The target was an HTH domain-containing protein from Cytophagales.

Target sequence: MPLQTFPQTLALIGRIDYLIRTRATGTPEQMAERLGVSRSTWFNYVAVLKTDMNFPIEYDRQAQTYYYTRPGAFRMGYVVTEPDVAMPTI

Starting nanobody, numbered sequentially along the chain: QVQLVESGGGSVQAGGSLRLSCAASGTTSSLKTVGWFRQAPGKEREGVAALIIVFRGIYYADSVKGRFTVSLDNAKNTVYLQMNSLKPEDTALYYCAAIVRLRSLEFVESDVNYWGQGTQVTVSA

The two are predicted to dock like this:
């Protein structure tokens, strides 16, 4: 894969995040094909996101999709620590 | 354990160019980000440019975009910083820095695991 600008890197991770969040990644091979990378590169992406960046990623073999085991958000900026729909009355 | 050795610093007139090198040795396969910080006299150390190796991503500080280029030679385990159109404001001690655990995409000092000793760059008017 060619070198990526910083906005392109954010877009790549944002796309991965969206597919995991919506349970729409497919198999490891399907993700690798979609991103234009090898299976080993895809596994390295997952490993870094999961172990280094603490994304709670797991793989569901029956549903053939990656998913998050806990709610959260990919952060590069402001992160709301409380749900918007549960805002305090004051 | 990683060791980082910088070279290529020196003095140059404004508008000139320099290329910094950072040779990495040891367990370099563990590195997730390698890049450059700088510290001017009386200022805090700031990130300049970095390679986020796993995603092949590149970061540049706004002050150096379009003038500096970071690159990697995997065969030599060496990271380069090509600095063009140098300004007096670029005068600083330049440090090679390496990150083993990529906690975020931000290139910040607190995440750095290994530092070089630094190489001085001086740009005269």
């Amino acid at each position: 894969m060619p070198l990526q600008t910083f906005p392109q890197t954010l877009a790549l991770i944002g796309r991965i995040d969206y597919l995991i969040r919506t349970r729409a990644t497919g198999t490891p091979e399907q993700m690798a094909e979609r991103l234009g990378v090898s299976r080993s590169t895809w596994f390295n992406y997952v490993a870094v996101l999961k172990t280094d960046m603490n994304f709670p990623i797991e793989y569901d073999r029956q549903a053939q999709t990656y998913y998050y085991t806990r709610p959260g958000a990919f952060r590069m900026g402001y992160v709301v620590t409380e749900p918007d729909v549960a805002m305090p009355t004051i | 354990q990683v060791q980082l050795v910088e070279s290529g610093g020196g003095s140059v007139q404004a508008g000139g160019s320099l290329r910094l090198s950072c040779a990495a040795s040891g367990t370099t396969s563990s590195l997730k980000t390698v890049g450059w910080f700088r510290q001017a006299p009386g200022k805090e150390r700031e990130g300049v440019a970095a390679l986020i190796i796993v995603f092949r991503g590149i970061y540049y500080a706004d002050s150096v975009k379009g003038r500096f280029t970071v690159s990697l030679d995997n065969a030599k385990n060496t990271v380069y910083l090509q600095m063009n159109s140098l300004k007096p404001e670029d005068t600083a001690l330049y440090y090679c820095a390496a990150i083993v655990r990529l906690r975020s995409l931000e290139f910040v000092e607190s995440d750095v695991n290994y530092w070089g000793q630094g190489t001085q760059v001086t740009v005269s008017a």

All structures and outcomes described here were computed, and none reflects a measured affinity.

The double swap V54→A/E106→R gave a predicted gain over the starting nanobody and became the reference. In CDR2, alanine still met target V48 but no longer reached N44, while in CDR3 the arginine gave up the glutamate's contact with target M76. These lost contacts did not explain the improvement.

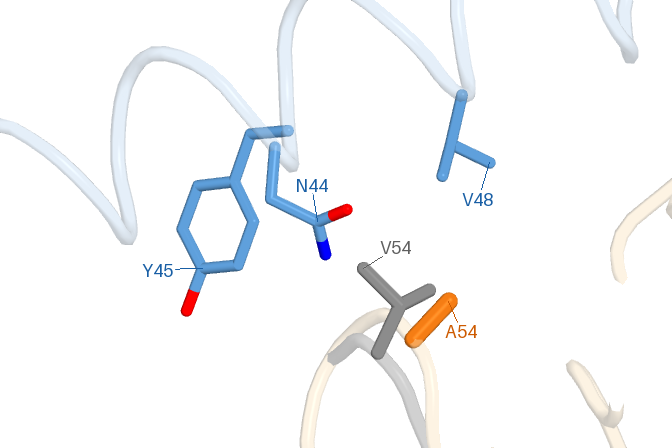
V54→A near target N44, Y45 and V48, with the old side chain in gray, the new one in orange and target residues in blue. Only one of the repeated predictions is pictured each time, with dashes for its possible hydrogen bonds; the text goes by what most predictions agree on, which may be fewer bonds.

F107→L/V108→R was favored by the calculation and carried forward. Neither CDR3 position held a lasting contact with the target before or after, so any effect was probably indirect. Target M53 changed partners, losing binder F55 and regaining binder L102.

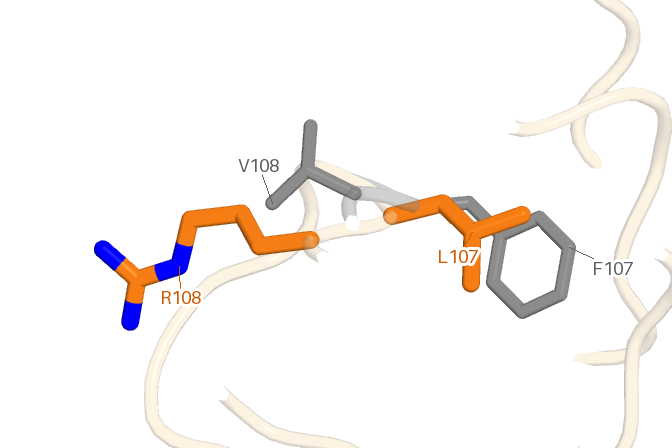
F107→L/V108→R, with no target residue near enough to be drawn.

G57→E/R101→I produced a large predicted loss, and the complex could not be modelled reliably. In the reference, G57 of CDR2 grazed target Q4 and T9, where a glutamate may have lacked room. R101 of CDR3 lay against target D52 and hydrogen-bonded to the T51 backbone, a bond that an isoleucine side chain cannot make.

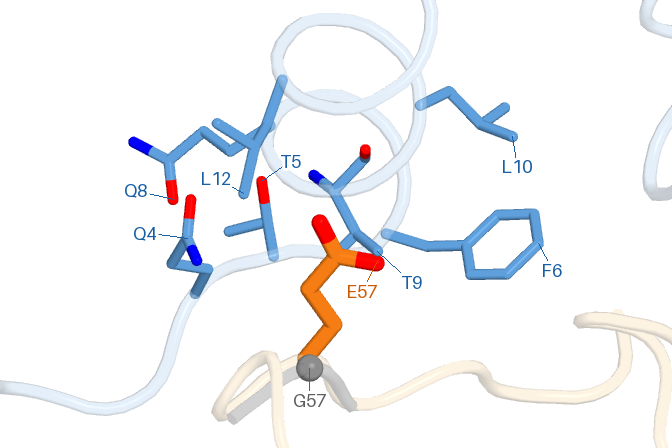
G57→E, overlaid on the reference pose, near target Q4, F6 and T9.

F55→V/R103→N was strongly disfavored by the calculation, again leaving the binding geometry uncertain. F55 of CDR2 had rested among target T9, I13, Y45, V48 and L49, a largely nonpolar pocket that valine would probably underfill. R103 of CDR3 had only brushed the target around D52, although a contribution from its swap could not be excluded.

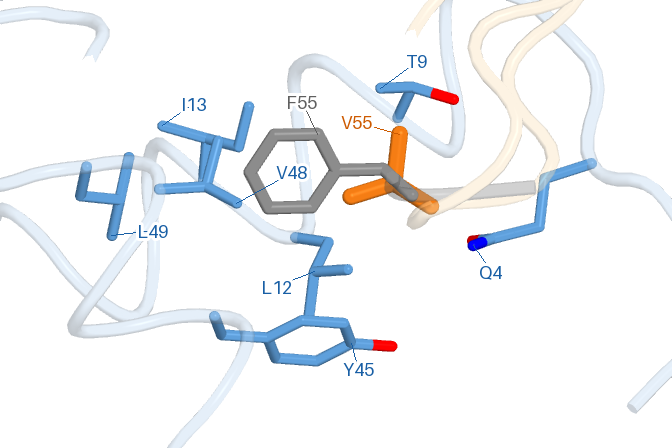
F55→V, overlaid on the reference pose, among target T9, I13, Y45, V48 and L49.

The reversion A54→V was predicted to improve binding, and the reference was updated. Alanine had touched only target V48, whereas valine also reached N44 and Y45, although binder F55 lost its own contact with V48. The branched side chain presumably covered this helical surface better, suggesting that the earlier paired gain had come despite the alanine.

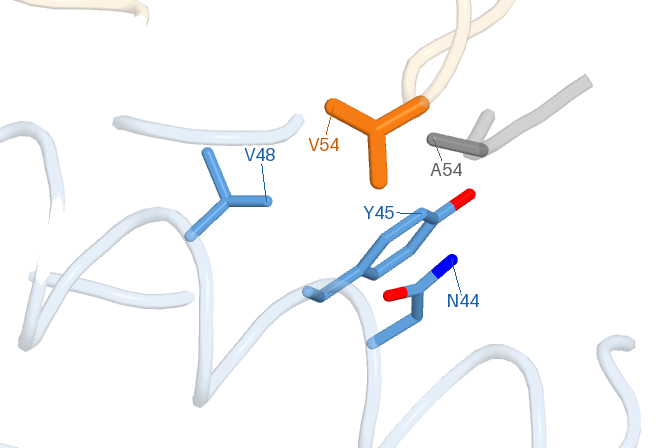
A54→V against target N44, Y45 and V48.

With F55→W/E109→S came a large predicted loss and no dependable model of the complex. E109 of CDR3 had no persistent target partner, so suspicion fell on position 55, where the bulkier indole may have fitted poorly among target T9, I13, Y45 and L49.

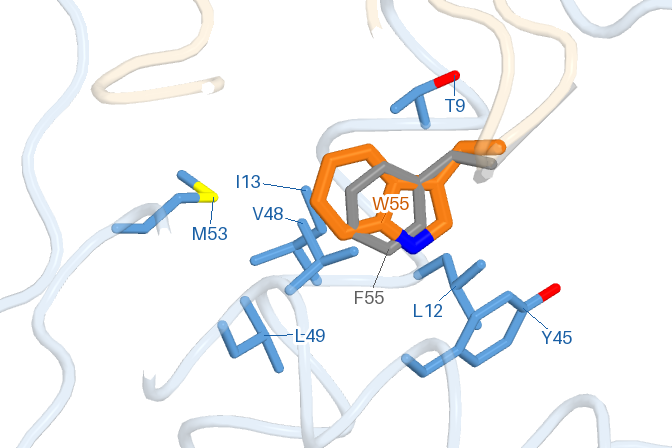
F55→W near target T9, I13, Y45 and L49.

I58→F/R106→Y was predicted to impair binding severely. I58 of CDR2 had paired its backbone with those of target Q4 and F6. Phenylalanine kept the Q4 bond and the side-chain contact with L3 but lost the F6 bond, perhaps because its ring disturbed the alignment. Y106 made new contacts with target F6 and M76, yet these did not rescue the variant.

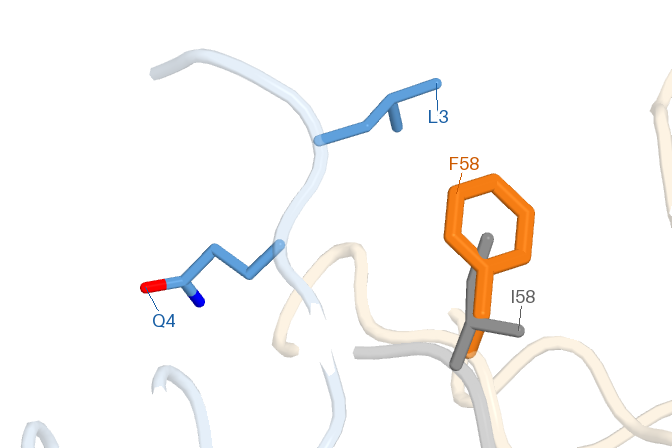
I58→F beside target L3 and Q4.

The calculation favored K32→R/I58→V, which became the new reference. In CDR1, arginine retained lysine's salt bridge to target D52 and its contact with V48, and also settled against D52, as did binder L102. V58 preserved the L3 contact and the backbone pairing, while binder I52 lost touch with target F6. Closer engagement of D52 was a plausible cause, but the swaps were not separated.

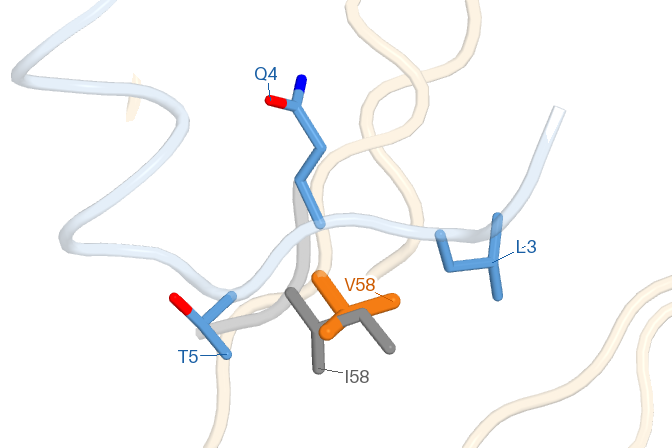
I58→V beside target L3, Q4 and T5.

R56→G/R101→H led to a large predicted loss. R56 of CDR2 had lain along target M1 and L3 and hydrogen-bonded to the M1 backbone, whereas glycine kept only the main-chain bond to Q4. H101 lost the hydrogen bond to target T51 and scarcely reached D52. Both ends of the interface thus appeared to loosen.

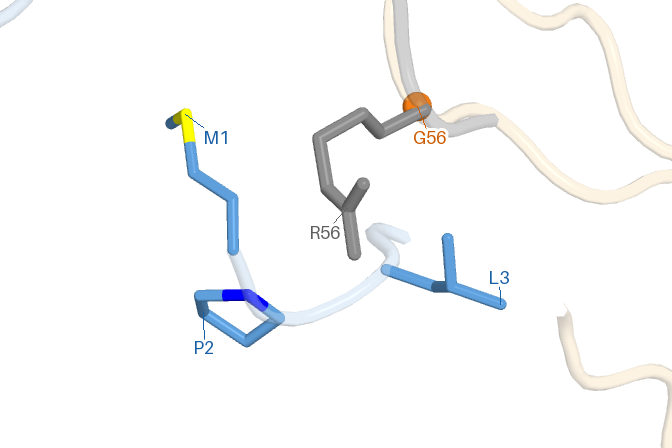
R56→G near target M1, P2 and L3.

G57→N/L105→M was heavily disfavored by the calculation and yielded no trustworthy binding geometry. Asparagine may have crowded the approach to target Q4 and T9. L105 of CDR3 had sat against target F6, I13 and M53, and the more flexible methionine may have filled that hydrophobic site less well.

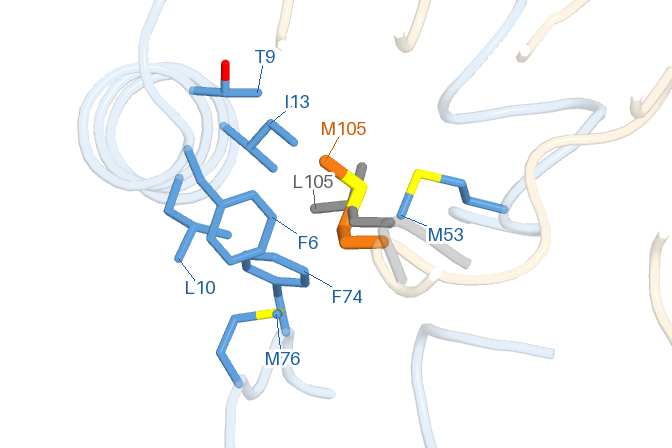
L105→M among target F6, I13 and M53.

For R32→K/R56→G, the result was a predicted loss. Lysine kept the salt bridge to target D52, but the additional close contacts of binder positions 32 and 102 with that residue disappeared. Glycine again abandoned target M1 and L3. The loss was smaller than when G56 accompanied H101, hinting that the swap at 101 had carried its own cost.

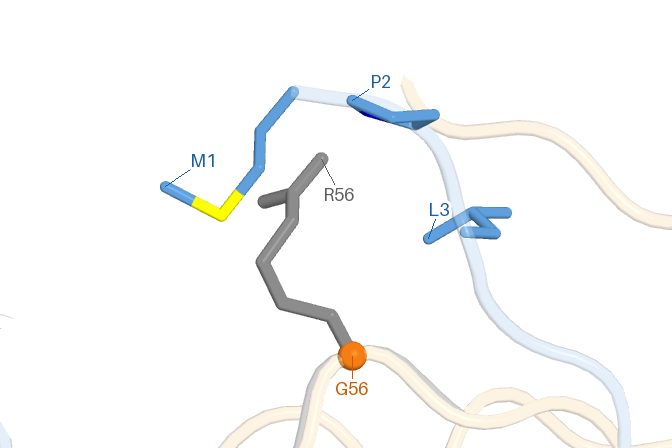
R56→G near target M1, P2 and L3.

V58→A alone was predicted to impair binding. The backbone bonds to target Q4 and F6 survived, but alanine no longer reached L3. This isolated swap suggested that position 58 contributed nonpolar contact as well as main-chain pairing.

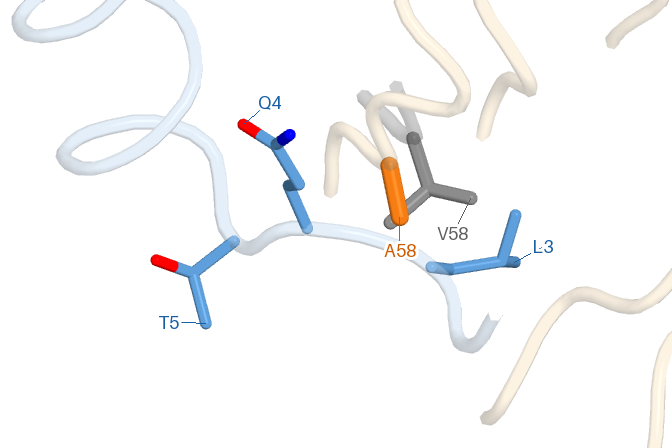
V58→A beside target L3, Q4 and T5.

The single swap F55→Y caused a large predicted loss. Tyrosine hydrogen-bonded to the backbone of target Y45, and its main chain bonded to Q4. It also gained V48 but lost T9 and L49, while binder L105 parted from target M53. Accommodating the hydroxyl apparently shifted the ring in its pocket, at a cost that the new bonds did not repay.

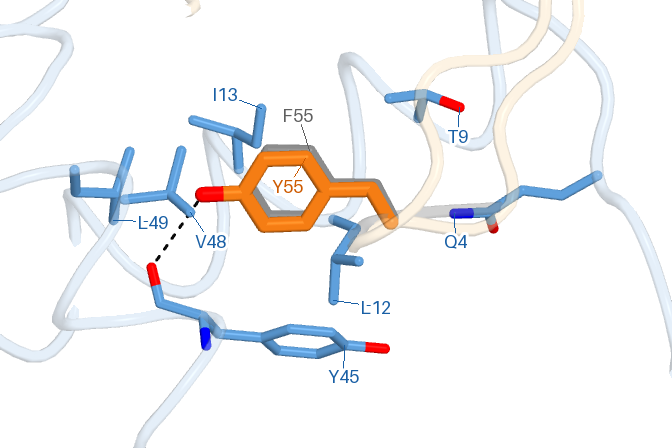
F55→Y among target Q4, T9, I13, Y45, V48 and L49.

F55→W/Y59→R was also strongly disfavored by the calculation. Tryptophan kept phenylalanine's partners and added target L12, V48 and M53, and R59 of CDR2 still met target F6. The contacts alone did not explain the outcome. The indole may have been strained, or arginine may have been a poorer partner than tyrosine for the aromatic F6.

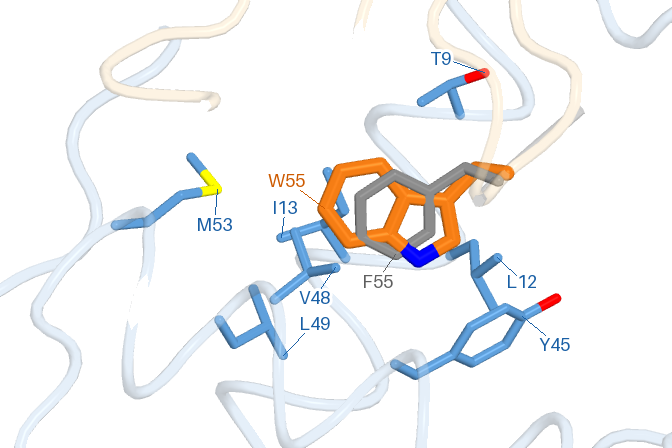
F55→W among target L12, I13, Y45, V48, L49 and M53.

A predicted loss followed R56→F/R101→N. F56 still covered target M1 and L3, and N101 still touched D52, but the hydrogen bonds to the backbones of M1 and T51 were gone. Both positions also lost their positive charge, which at 101 had probably complemented the acidic D52.

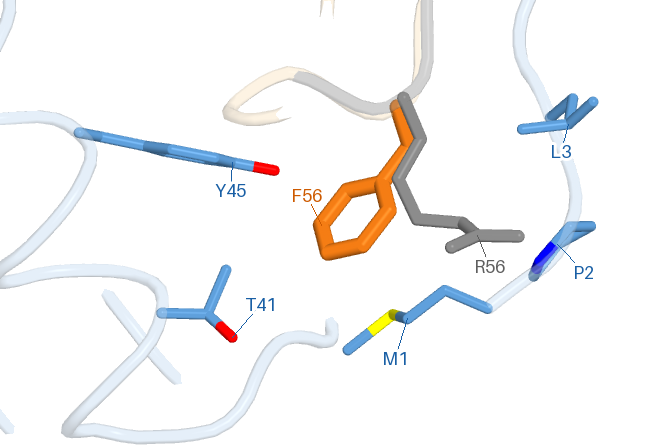
R56→F near target M1, L3 and Y45.

R56→P/L105→F was predicted to impair binding markedly, and the nanobody shifted on the target. Proline, which lacks a backbone NH, lost the Q4 pairing and moved to target T9, L12 and Y45. F105 left its side-chain contact with target F6 for a backbone bond and added T9, L10 and F74. Binder V58 lost L3, Q4 and F6, so the new arrangement probably cost the nanobody its hold on the target's N-terminal segment.

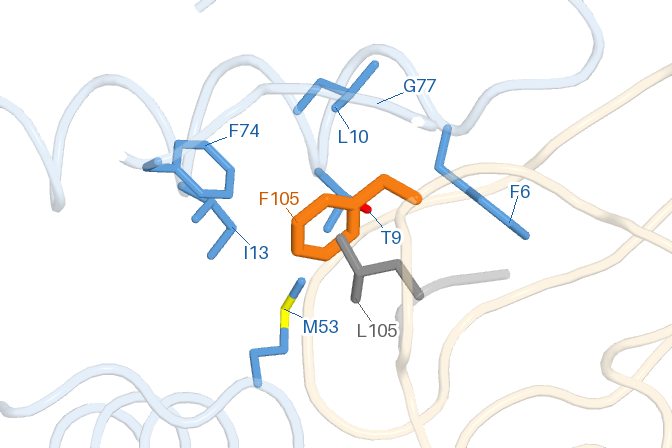
L105→F among target F6, T9, L10, I13, M53 and F74.

R101→G/R103→T brought a large predicted loss, with no reliable placement of the nanobody. Glycine removed the side chain that had engaged target T51 and D52, whereas R103 had only skimmed D52. Position 101 was the likelier cause, although removing both charges near the aspartate may have mattered.

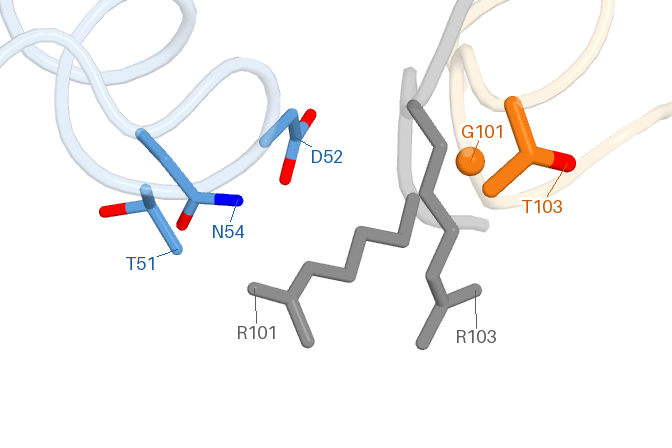
R101→G/R103→T near target T51, D52 and N54.

R56→K left predicted binding essentially unchanged, and the reference was retained. Lysine kept the contacts with target M1 and L3 and the main-chain bond to Q4, but not the hydrogen bond to M1, while binder R106 came against target M76. The M1 bond therefore seemed dispensable when a long, basic side chain remained.

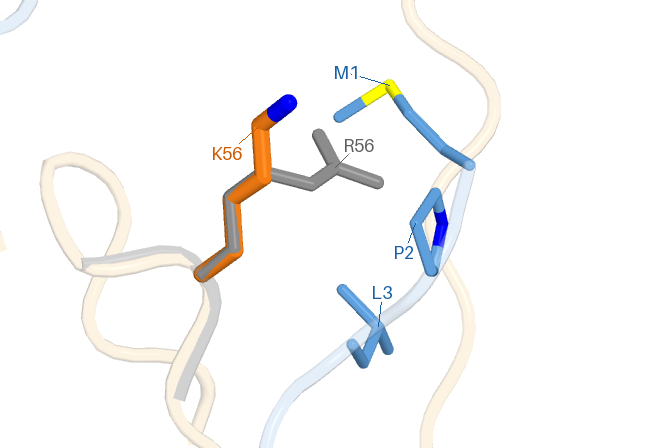
R56→K along target M1, P2 and L3.

The calculation strongly disfavored V54→Q/G57→T. Glutamine touched target V48 but lost N44 and Y45. Threonine met target F6 and T9 and hydrogen-bonded to the latter, yet binder V58 lost its bond to F6, R101 its bond to T51 and L102 its contact with M53. A side chain at 57 may have wedged the partners apart, consistent with the other swaps there, although none was tested alone.

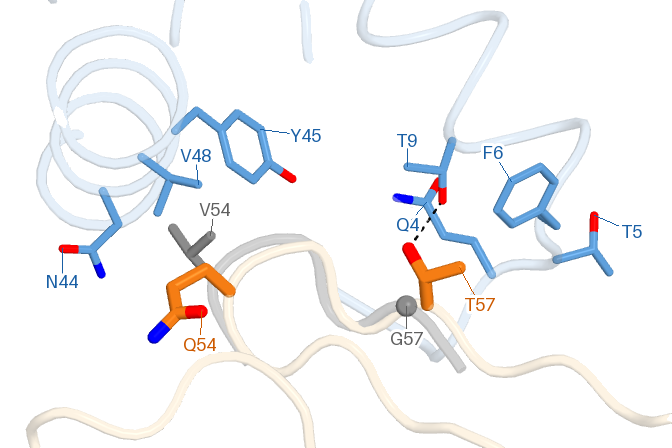
V54→Q/G57→T near target F6, T9, N44, Y45 and V48.

The best design was the reference established by K32→R/I58→V, which also carried E106→R/F107→L/V108→R and had V54 restored. It showed a large predicted gain over the starting nanobody, with a confidently modelled interface.

Final sequence: QVQLVESGGGSVQAGGSLRLSCAASGTTSSLRTVGWFRQAPGKEREGVAALIIVFRGVYYADSVKGRFTVSLDNAKNTVYLQMNSLKPEDTALYYCAAIVRLRSLRLRESDVNYWGQGTQVTVSA

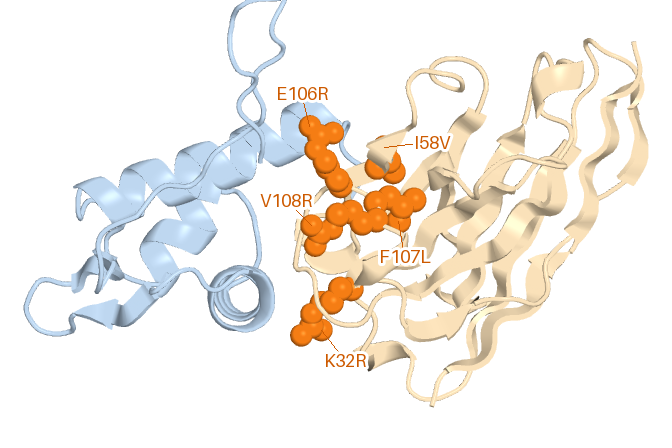
The final complex, with the target in pale blue, the nanobody in pale orange and side chains differing from the start as orange spheres.

Overall, the predictions favored a binder that paired its CDR2 backbone with target Q4 and F6. Along this segment they preferred a long, basic side chain at 56, glycine at 57 and a modest branched aliphatic residue at 58 to cover target L3, with Y59 retained against F6. On the helices, they favored phenylalanine at 55 among target T9, I13, Y45 and L49, valine at 54 against N44, Y45 and V48, and leucine at 105 against F6, I13 and M53. Target D52 was best surrounded by binder R32, R101 and L102, with R101 also bonding to the T51 backbone.

The calculations argued against tyrosine at 55 and alanine at 54 or 58, each compared in isolation. Less directly, they discouraged other replacements of F55, any side chain at 57, glycine or proline at 56, an aromatic ring at 58, and replacement of R101 or L105. Added contacts were generally not favored when they came at the expense of the backbone pairing or the fit of the phenylalanine pocket.